# Varying a minibinder against a Bacteroidales repeat protein

The target was a tetratricopeptide repeat protein from Bacteroidales, or possibly one domain of it. Its binding site was mostly helical, with aromatic and aliphatic side chains lying among charged ones.

Target sequence: MKERIRNLLSTERADEAIAELDAFRNAGGSMDDELFYLLGNAWRKKGNWQMAMNNYLEAVHLNPGSPAQQALDIANEILDFYNKDMYNQ

The 71-residue starting minibinder: LEEIVRDFGERYHLTERERRLHMRLLIEARDFAERAAEGPGEAARIFDDLVDLILDLFAEPAKERARRRAQ

A model of the two together, with the target as the first chain:
């Protein structure tokens, strides 16, 4: 399943990745940190940064060593940089 | 990494401050991917994910500035 989700994201099929992950949860599947990370990536590719960040936070909650923590750190640095730039303009 | 930053910065007309942040984040992403991965395949996947994230976030403000100037 995880490899299939990665393939869907690499081929710009984020909607299908989200649907598959939602179906997995609805069937009683347990979301681990890797699945939350992949779901966050899917929402990022759709341009929904709120959903992406929410899922990255869930991944970090389950595993502080998840790549989702680095993704959150990077996103916050860029958003803060542009907040300051926009604010100063 | 320098070629990536230069090409993207030229395309979106990024300032020197933006280009320095871009380079720093790419270096940090590479270093993290190498530390976090259990093998080179995983390192490449983690790095690719983070590069995509960085580009997506830089591209949105740059496109918004271009739209405002065109109006």
């Amino acid at each position: 399943m995880k490899e299939r989700i990665r393939n869907l994201l690499s081929t710009e099929r984020a909607d299908e990745a989200i649907a598959e992950l939602d179906a997995f949860r609805n069937a009683g599947g347990s979301m681990d940190d890797e699945l939350f990370y992949l779901l966050g990536n899917a929402w990022r590719k759709k341009g929904n940064w709120q959903m992406a960040m929410n899922n990255y936070l869930e991944a970090v909650h389950l595993n502080p060593g998840s790549p989702a923590q680095q993704a959150l750190d990077i996103a916050n640095e860029i958003l803060d940089f542009y907040n300051k730039d926009m604010y100063n303009q | 990494l320098e070629e990536i930053v230069r090409d993207f910065g030229e395309r979106y007309h990024l300032t020197e401050r933006e280009r320095r942040l871009h380079m720093r984040l790419l270096i940090e992403a590479r270093d993290f991917a190498e530390r976090a991965a259990e093998g080179p395949g995983e390192a490449a996947r983690i790095f690719d994910d983070l590069v995509d994230l960085i580009l997506d976030l830089f591209a949105e403000p740059a496109k918004e500035r271009a739209r405002r100037r065109a109006q």

All structures and binding effects described here came from computational prediction rather than measurement. Each trial changed the binder and was compared with the baseline, the best design up to that point. Changes were carried forward only where stated.

## Trial 1: A to F at position 29

A29, in the binder's second helix, only grazed target I74. The change was predicted to be damaging. Phenylalanine reached target Q70 and I74, but binder I46, D49 and L50 lost contacts, suggesting that the bulky ring disturbed the neighboring helix's fit.

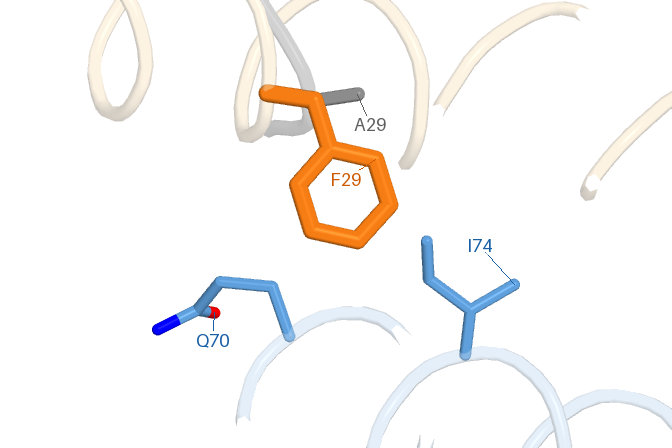
A to F at position 29 with target Q70 and I74; close-ups show old side chains in gray, new ones in orange and target residues in blue. Only one of the repeated predictions is pictured each time, with dashes for its possible hydrogen bonds; some don't hold up in repeat predictions, and the text doesn't count them.

## Trial 2: L to N at position 21

Binder L21 rested against target F81. Asparagine here was predicted to be damaging. It hardly reached the ring, and binder L50 lost touch with target I74, so looser packing may have been responsible.

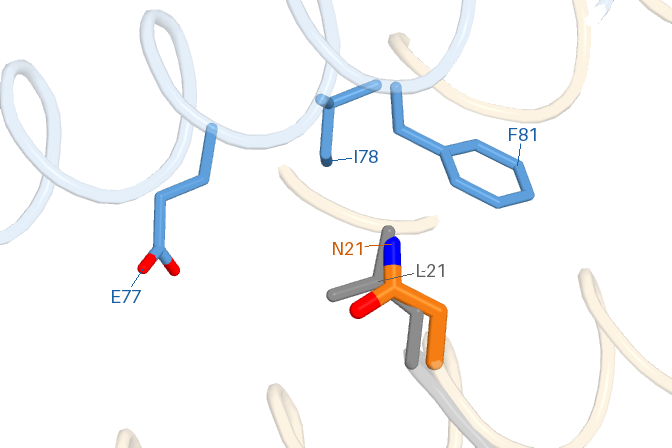
L to N at position 21, with target E77, I78 and F81.

## Trial 3: L to I at position 25

Binder L25 lay against target I74, E77 and I78. The swap was predicted to be tolerated, leaving the baseline unchanged. Isoleucine kept the same partners, probably because it matches leucine in size and hydrophobicity.

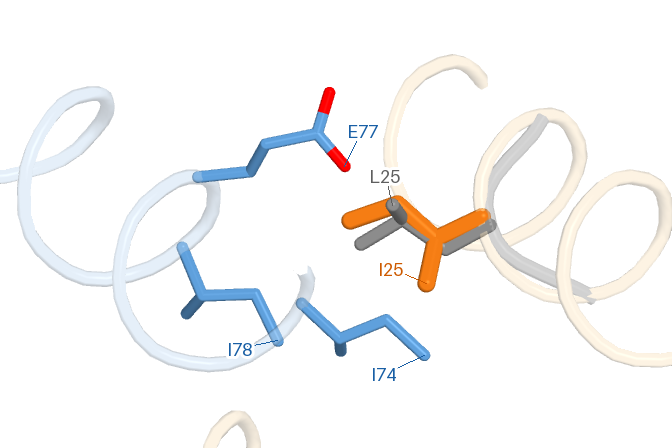
L to I at position 25, beside target I74, E77 and I78.

## Trial 4: L to F at position 53

L53, in the binder's third helix, sat among target R44, W49, Y56, A71 and I74. Phenylalanine was predicted to be tolerated, without advantage. It also reached target M53 and A75, but contacts lost by binder L50 and F58 may have offset that gain.

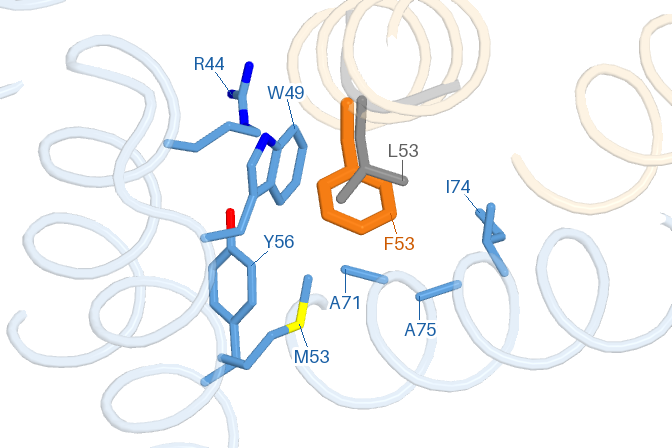
L to F at position 53, among target residues including W49, M53 and Y56.

## Trial 5: L to W at position 14, L to I at 25, F to S at 32

The binder's loop residue L14 had no lasting target contact, L25 met target I74, E77 and I78, and F32 covered target P67 and Q70. Together, the changes were predicted to be damaging. W14 found no partner, I25 kept leucine's, and S32 lost target P67. Since I25 alone had been tolerated, the other changes were likelier causes.

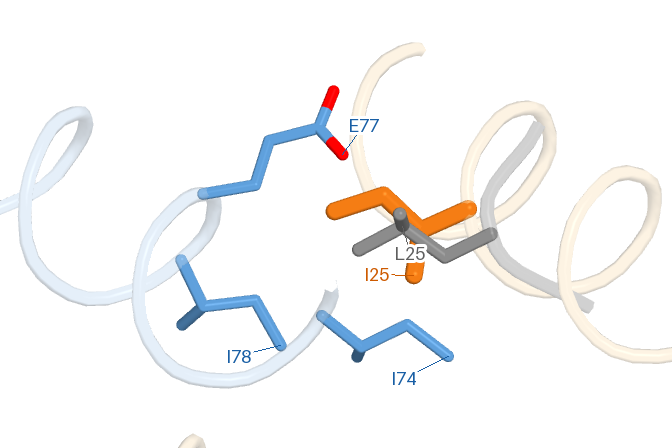
L to I at position 25, with target I74, E77 and I78.

## Trial 6: P to K at position 61

Binder P61 touched target Y82 from the third helix. Lysine was predicted to be advantageous and entered the baseline. It kept that contact, while binder L53 gained target A75 and binder L57 gained target L79. Proline strains helices, so its removal plausibly let this one settle better.

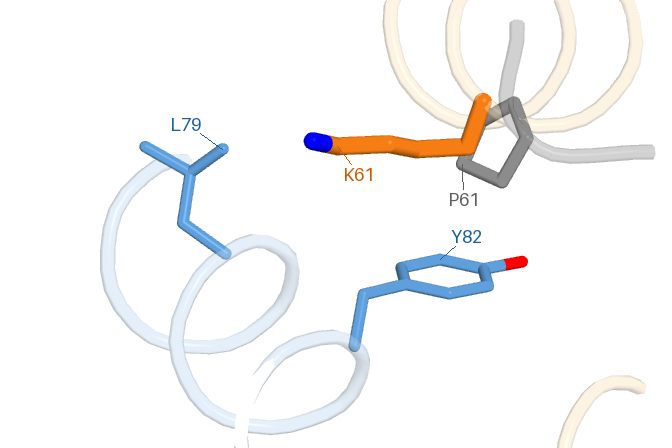
P to K at position 61, near target L79 and Y82.

## Trial 7: R to I at position 17, L to Y at 21, D to I at 56

Binder R17 and L21 leaned on target F81, while binder D56 touched target W49 and formed a salt bridge with R44. This set was predicted to be severely damaging. I17 and Y21 retained F81, and Y21 hydrogen-bonded to the backbone of target E77. However, binder positions 24 and 56 lost their salt bridges, which may have contributed.

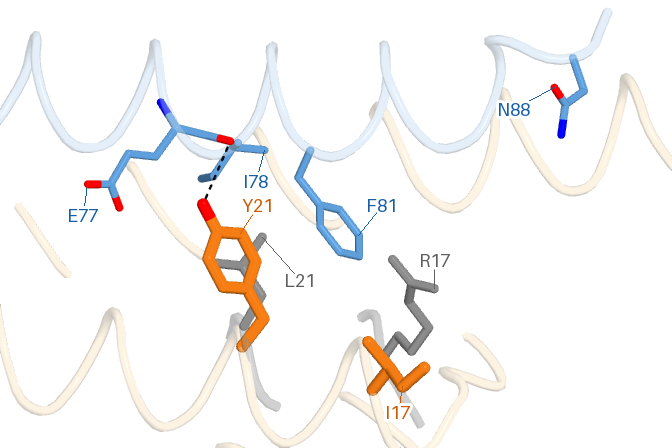
L to Y at position 21 and R to I at 17, with target E77, I78, F81 and N88.

## Trial 8: D to E at position 52, F to M at 58, K to L at 61

Binder D52 paired with target K45, F58 contacted target I78 and Y82, and K61 also met Y82. The combination was predicted to be tolerated and was not kept. E52 added a salt bridge to target R44 but approached the like-charged target E12. M58 lost Y82 as L61 gained target L79, so gains and losses perhaps cancelled.

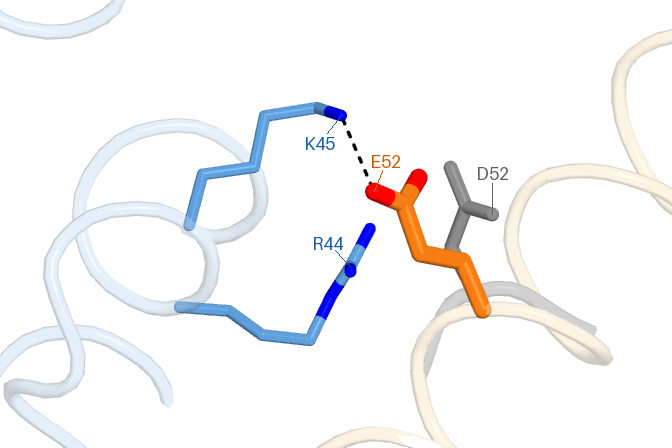
D to E at position 52, beside target R44 and K45.

## Trial 9: D to R at position 7, E to Q at 28, K to L at 61

Binder D7 had no stable target partner, E28 sat near the negative charge of target E77, and K61 touched target Y82. These changes were predicted to be damaging. R7 stayed unengaged, Q28 removed the like-charge pairing, and L61 added target I78 and L79. The contacts did not explain the decline.

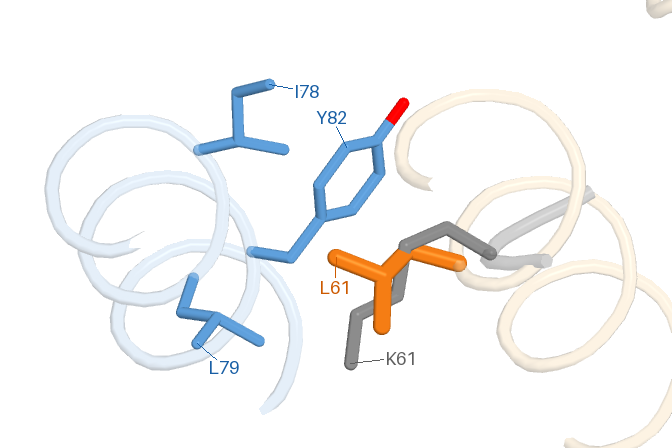
K to L at position 61, with target I78, L79 and Y82.

## Trial 10: F to Y at position 32, L to N at 53, K to L at 61

Binder F32 met target P67 and Q70, L53 filled the pocket around target W49, and K61 touched target Y82. The trio was predicted to be highly damaging. Y32 added hydrogen bonds to the target backbone, and L61 again spread its contacts. N53 hydrogen-bonded to target Y56 but lost A71, I74 and A75, suggesting that a polar group suited this hydrophobic pocket poorly.

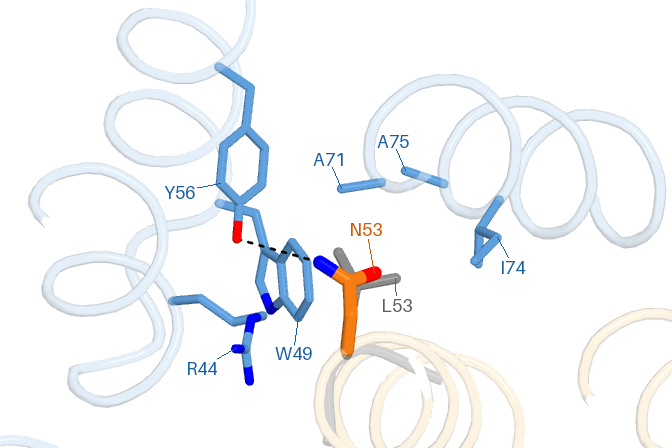
L to N at position 53, among target R44, W49, Y56, A71, I74 and A75.

## Trial 11: L to F at position 14, D to I at 56, K to I at 61

Binder L14 lacked a steady partner, D56 engaged target R44 and W49, and K61 met target Y82. The changes were predicted to be damaging. F14 brushed Y82 and I61 stayed against it. I56 kept W49 but lost the salt bridge to R44, which binder D52 took over, leaving the cause unclear.

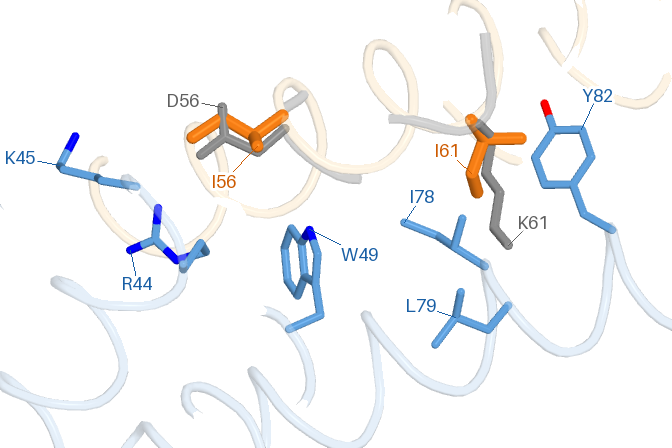
D to I at position 56 and K to I at 61, with target residues including R44, W49 and Y82.

## Trial 12: E to N at position 18, D to V at 49, L to F at 50

Binder E18 hydrogen-bonded to target Y82, D49 did so to target Y37 and N41, and L50 lay against target Q70 and A71. Replacing them was predicted to be severely damaging. The new residues could not be placed reliably, so lost hydrogen bonds and crowding remained only possible explanations.

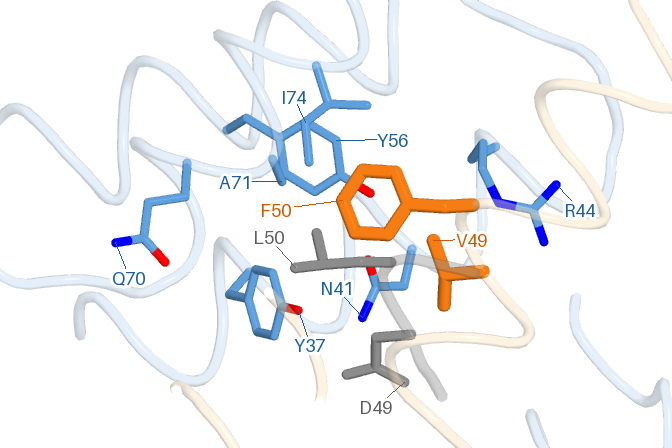
L to F at position 50 and D to V at 49, with target residues including Y37, N41, Q70 and A71.

## Trial 13: F to M at position 58, K to L at 61, R to K at 65

Binder F58 touched target I78 and Y82, K61 touched Y82, and R65 had no persistent target contact. The set was predicted to be advantageous and became the baseline. M58 kept both partners, L61 added target I78 and L79, and binder K65 and R17 formed salt bridges with target D85. Trial 8 had included M58 and L61 without benefit, hinting at a role for K65, although no variant isolated it.

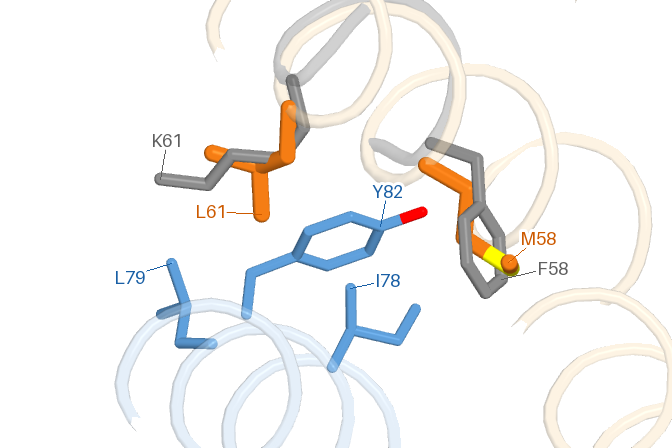
K to L at position 61 and F to M at 58, beside target I78, L79 and Y82.

## Trial 14: L to W at position 50, D to Q at 52, L to V at 61

Binder L50 contacted target Q70, A71 and I74, D52 paired with target K45, and L61 met target I78, L79 and Y82. This combination was predicted to be strongly damaging. W50 reached target P67 as binder F32 and I46 lost it, suggesting crowding. Neutral Q52 gave up the salt bridge, and V61 exchanged target L79 for W49.

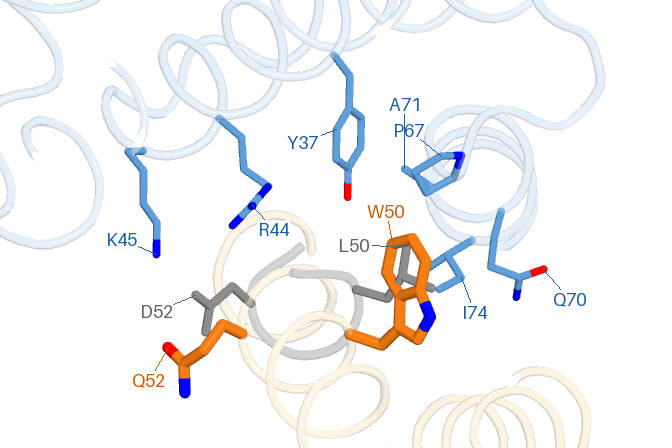
L to W at position 50 and D to Q at 52, with target residues including K45, P67 and I74.

## Trial 15: I to V at position 54, D to L at 56, E to R at 64

Binder I54 touched target I74 and I78, D56 engaged target R44 and W49, and E64 skimmed target M86. The changes were predicted to be tolerated, and the baseline stood. V54 lost I74, and R64 had no steady partner. L56 lay against R44 and W49 while binder D52 picked up the R44 salt bridge, perhaps compensating in part.

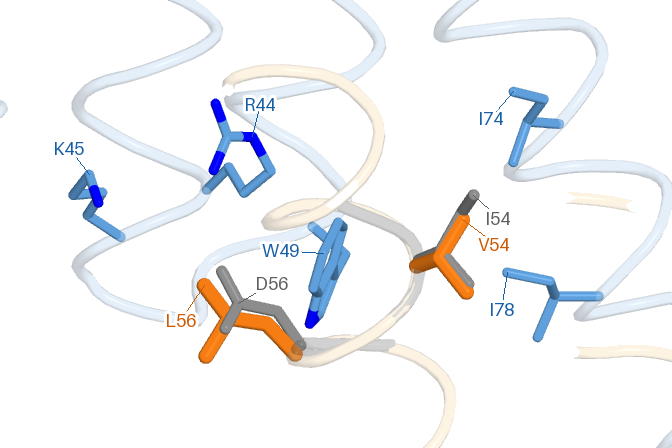
D to L at position 56 and I to V at 54, with target R44, K45, W49, I74 and I78.

## Trial 16: E to R at position 28, F to Y at 32, L to N at 53

Binder E28 lay near target E77, F32 covered target P67 and Q70, and L53 occupied the hydrophobic pocket. Changing them together was predicted to be highly damaging. R28 formed salt bridges with target D73 and E77, and Y32 kept phenylalanine's partners, but N53 lost target I74 and A75. The polar residue in the pocket again looked responsible, though Y32 accompanied it both times.

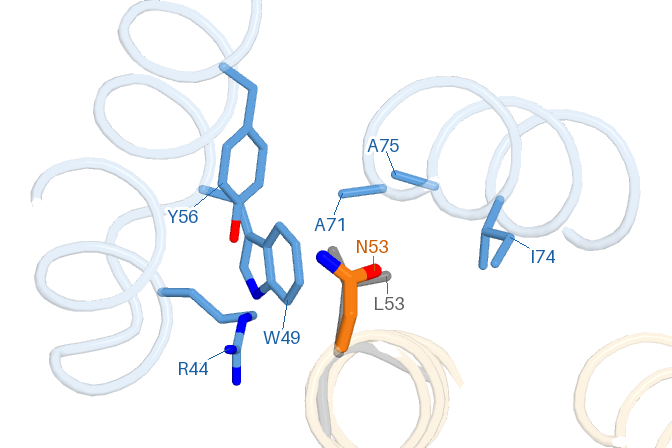
L to N at position 53, with target R44, W49, Y56, A71, I74 and A75.

## Trial 17: L to S at position 21, D to E at 52, L to E at 55

Binder L21 rested on target F81, D52 paired with target K45, and L55 made no lasting target contact. The set was predicted to be advantageous and was kept. S21 still met F81, E55 remained unengaged, and the longer E52 bridged both target R44 and K45 despite nearby target E12. That pairing may have helped, but it had also appeared in trial 8 without net gain, so no single change could be credited.

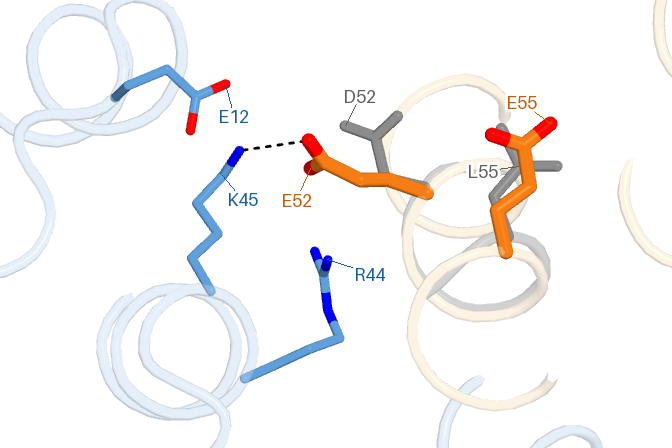
D to E at position 52 and L to E at 55, with target E12, R44 and K45.

## The resulting design

Trial 17 gave the best design, predicted to bind far better than the start. It carried S21, E52, E55, M58, L61 and K65.

Final sequence: LEEIVRDFGERYHLTERERRSHMRLLIEARDFAERAAEGPGEAARIFDDLVELIEDLMAELAKEKARRRAQ

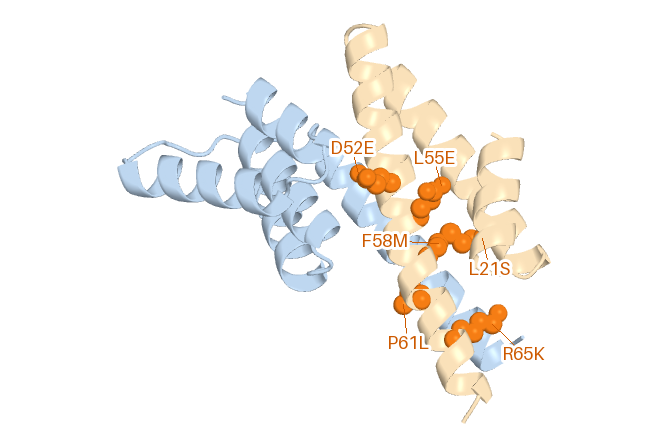
The final complex, with the target in pale blue, the binder in pale orange and side chains differing from the start as orange spheres.

## What this target wants from a binder

The predictions favored hydrophobic side chains at binder positions 25, 50, 53, 54, 57, 58 and 61, covering target W49 and the helical face from A71 to Y82. Central position 53 accepted leucine or phenylalanine, and position 25 leucine or isoleucine. Position 61 did better with helix-friendly lysine than with proline, and held leucine in the best design.

Around that core, the favored design placed acidic residues at 52 and 56 opposite target R44 and K45, and basic ones at 17, 24 and 65 opposite target E77 and D85. It retained hydrogen bonds from binder E18 and D49, and the F32 ring against target P67. Position 21 followed no simple polarity rule, since serine appeared in the best design while asparagine alone was unfavorable.

The predictions also argued against phenylalanine at 29. Asparagine at 53, large aromatics at 50 and isoleucine at 56 looked worth avoiding too, though each was tried only alongside other changes.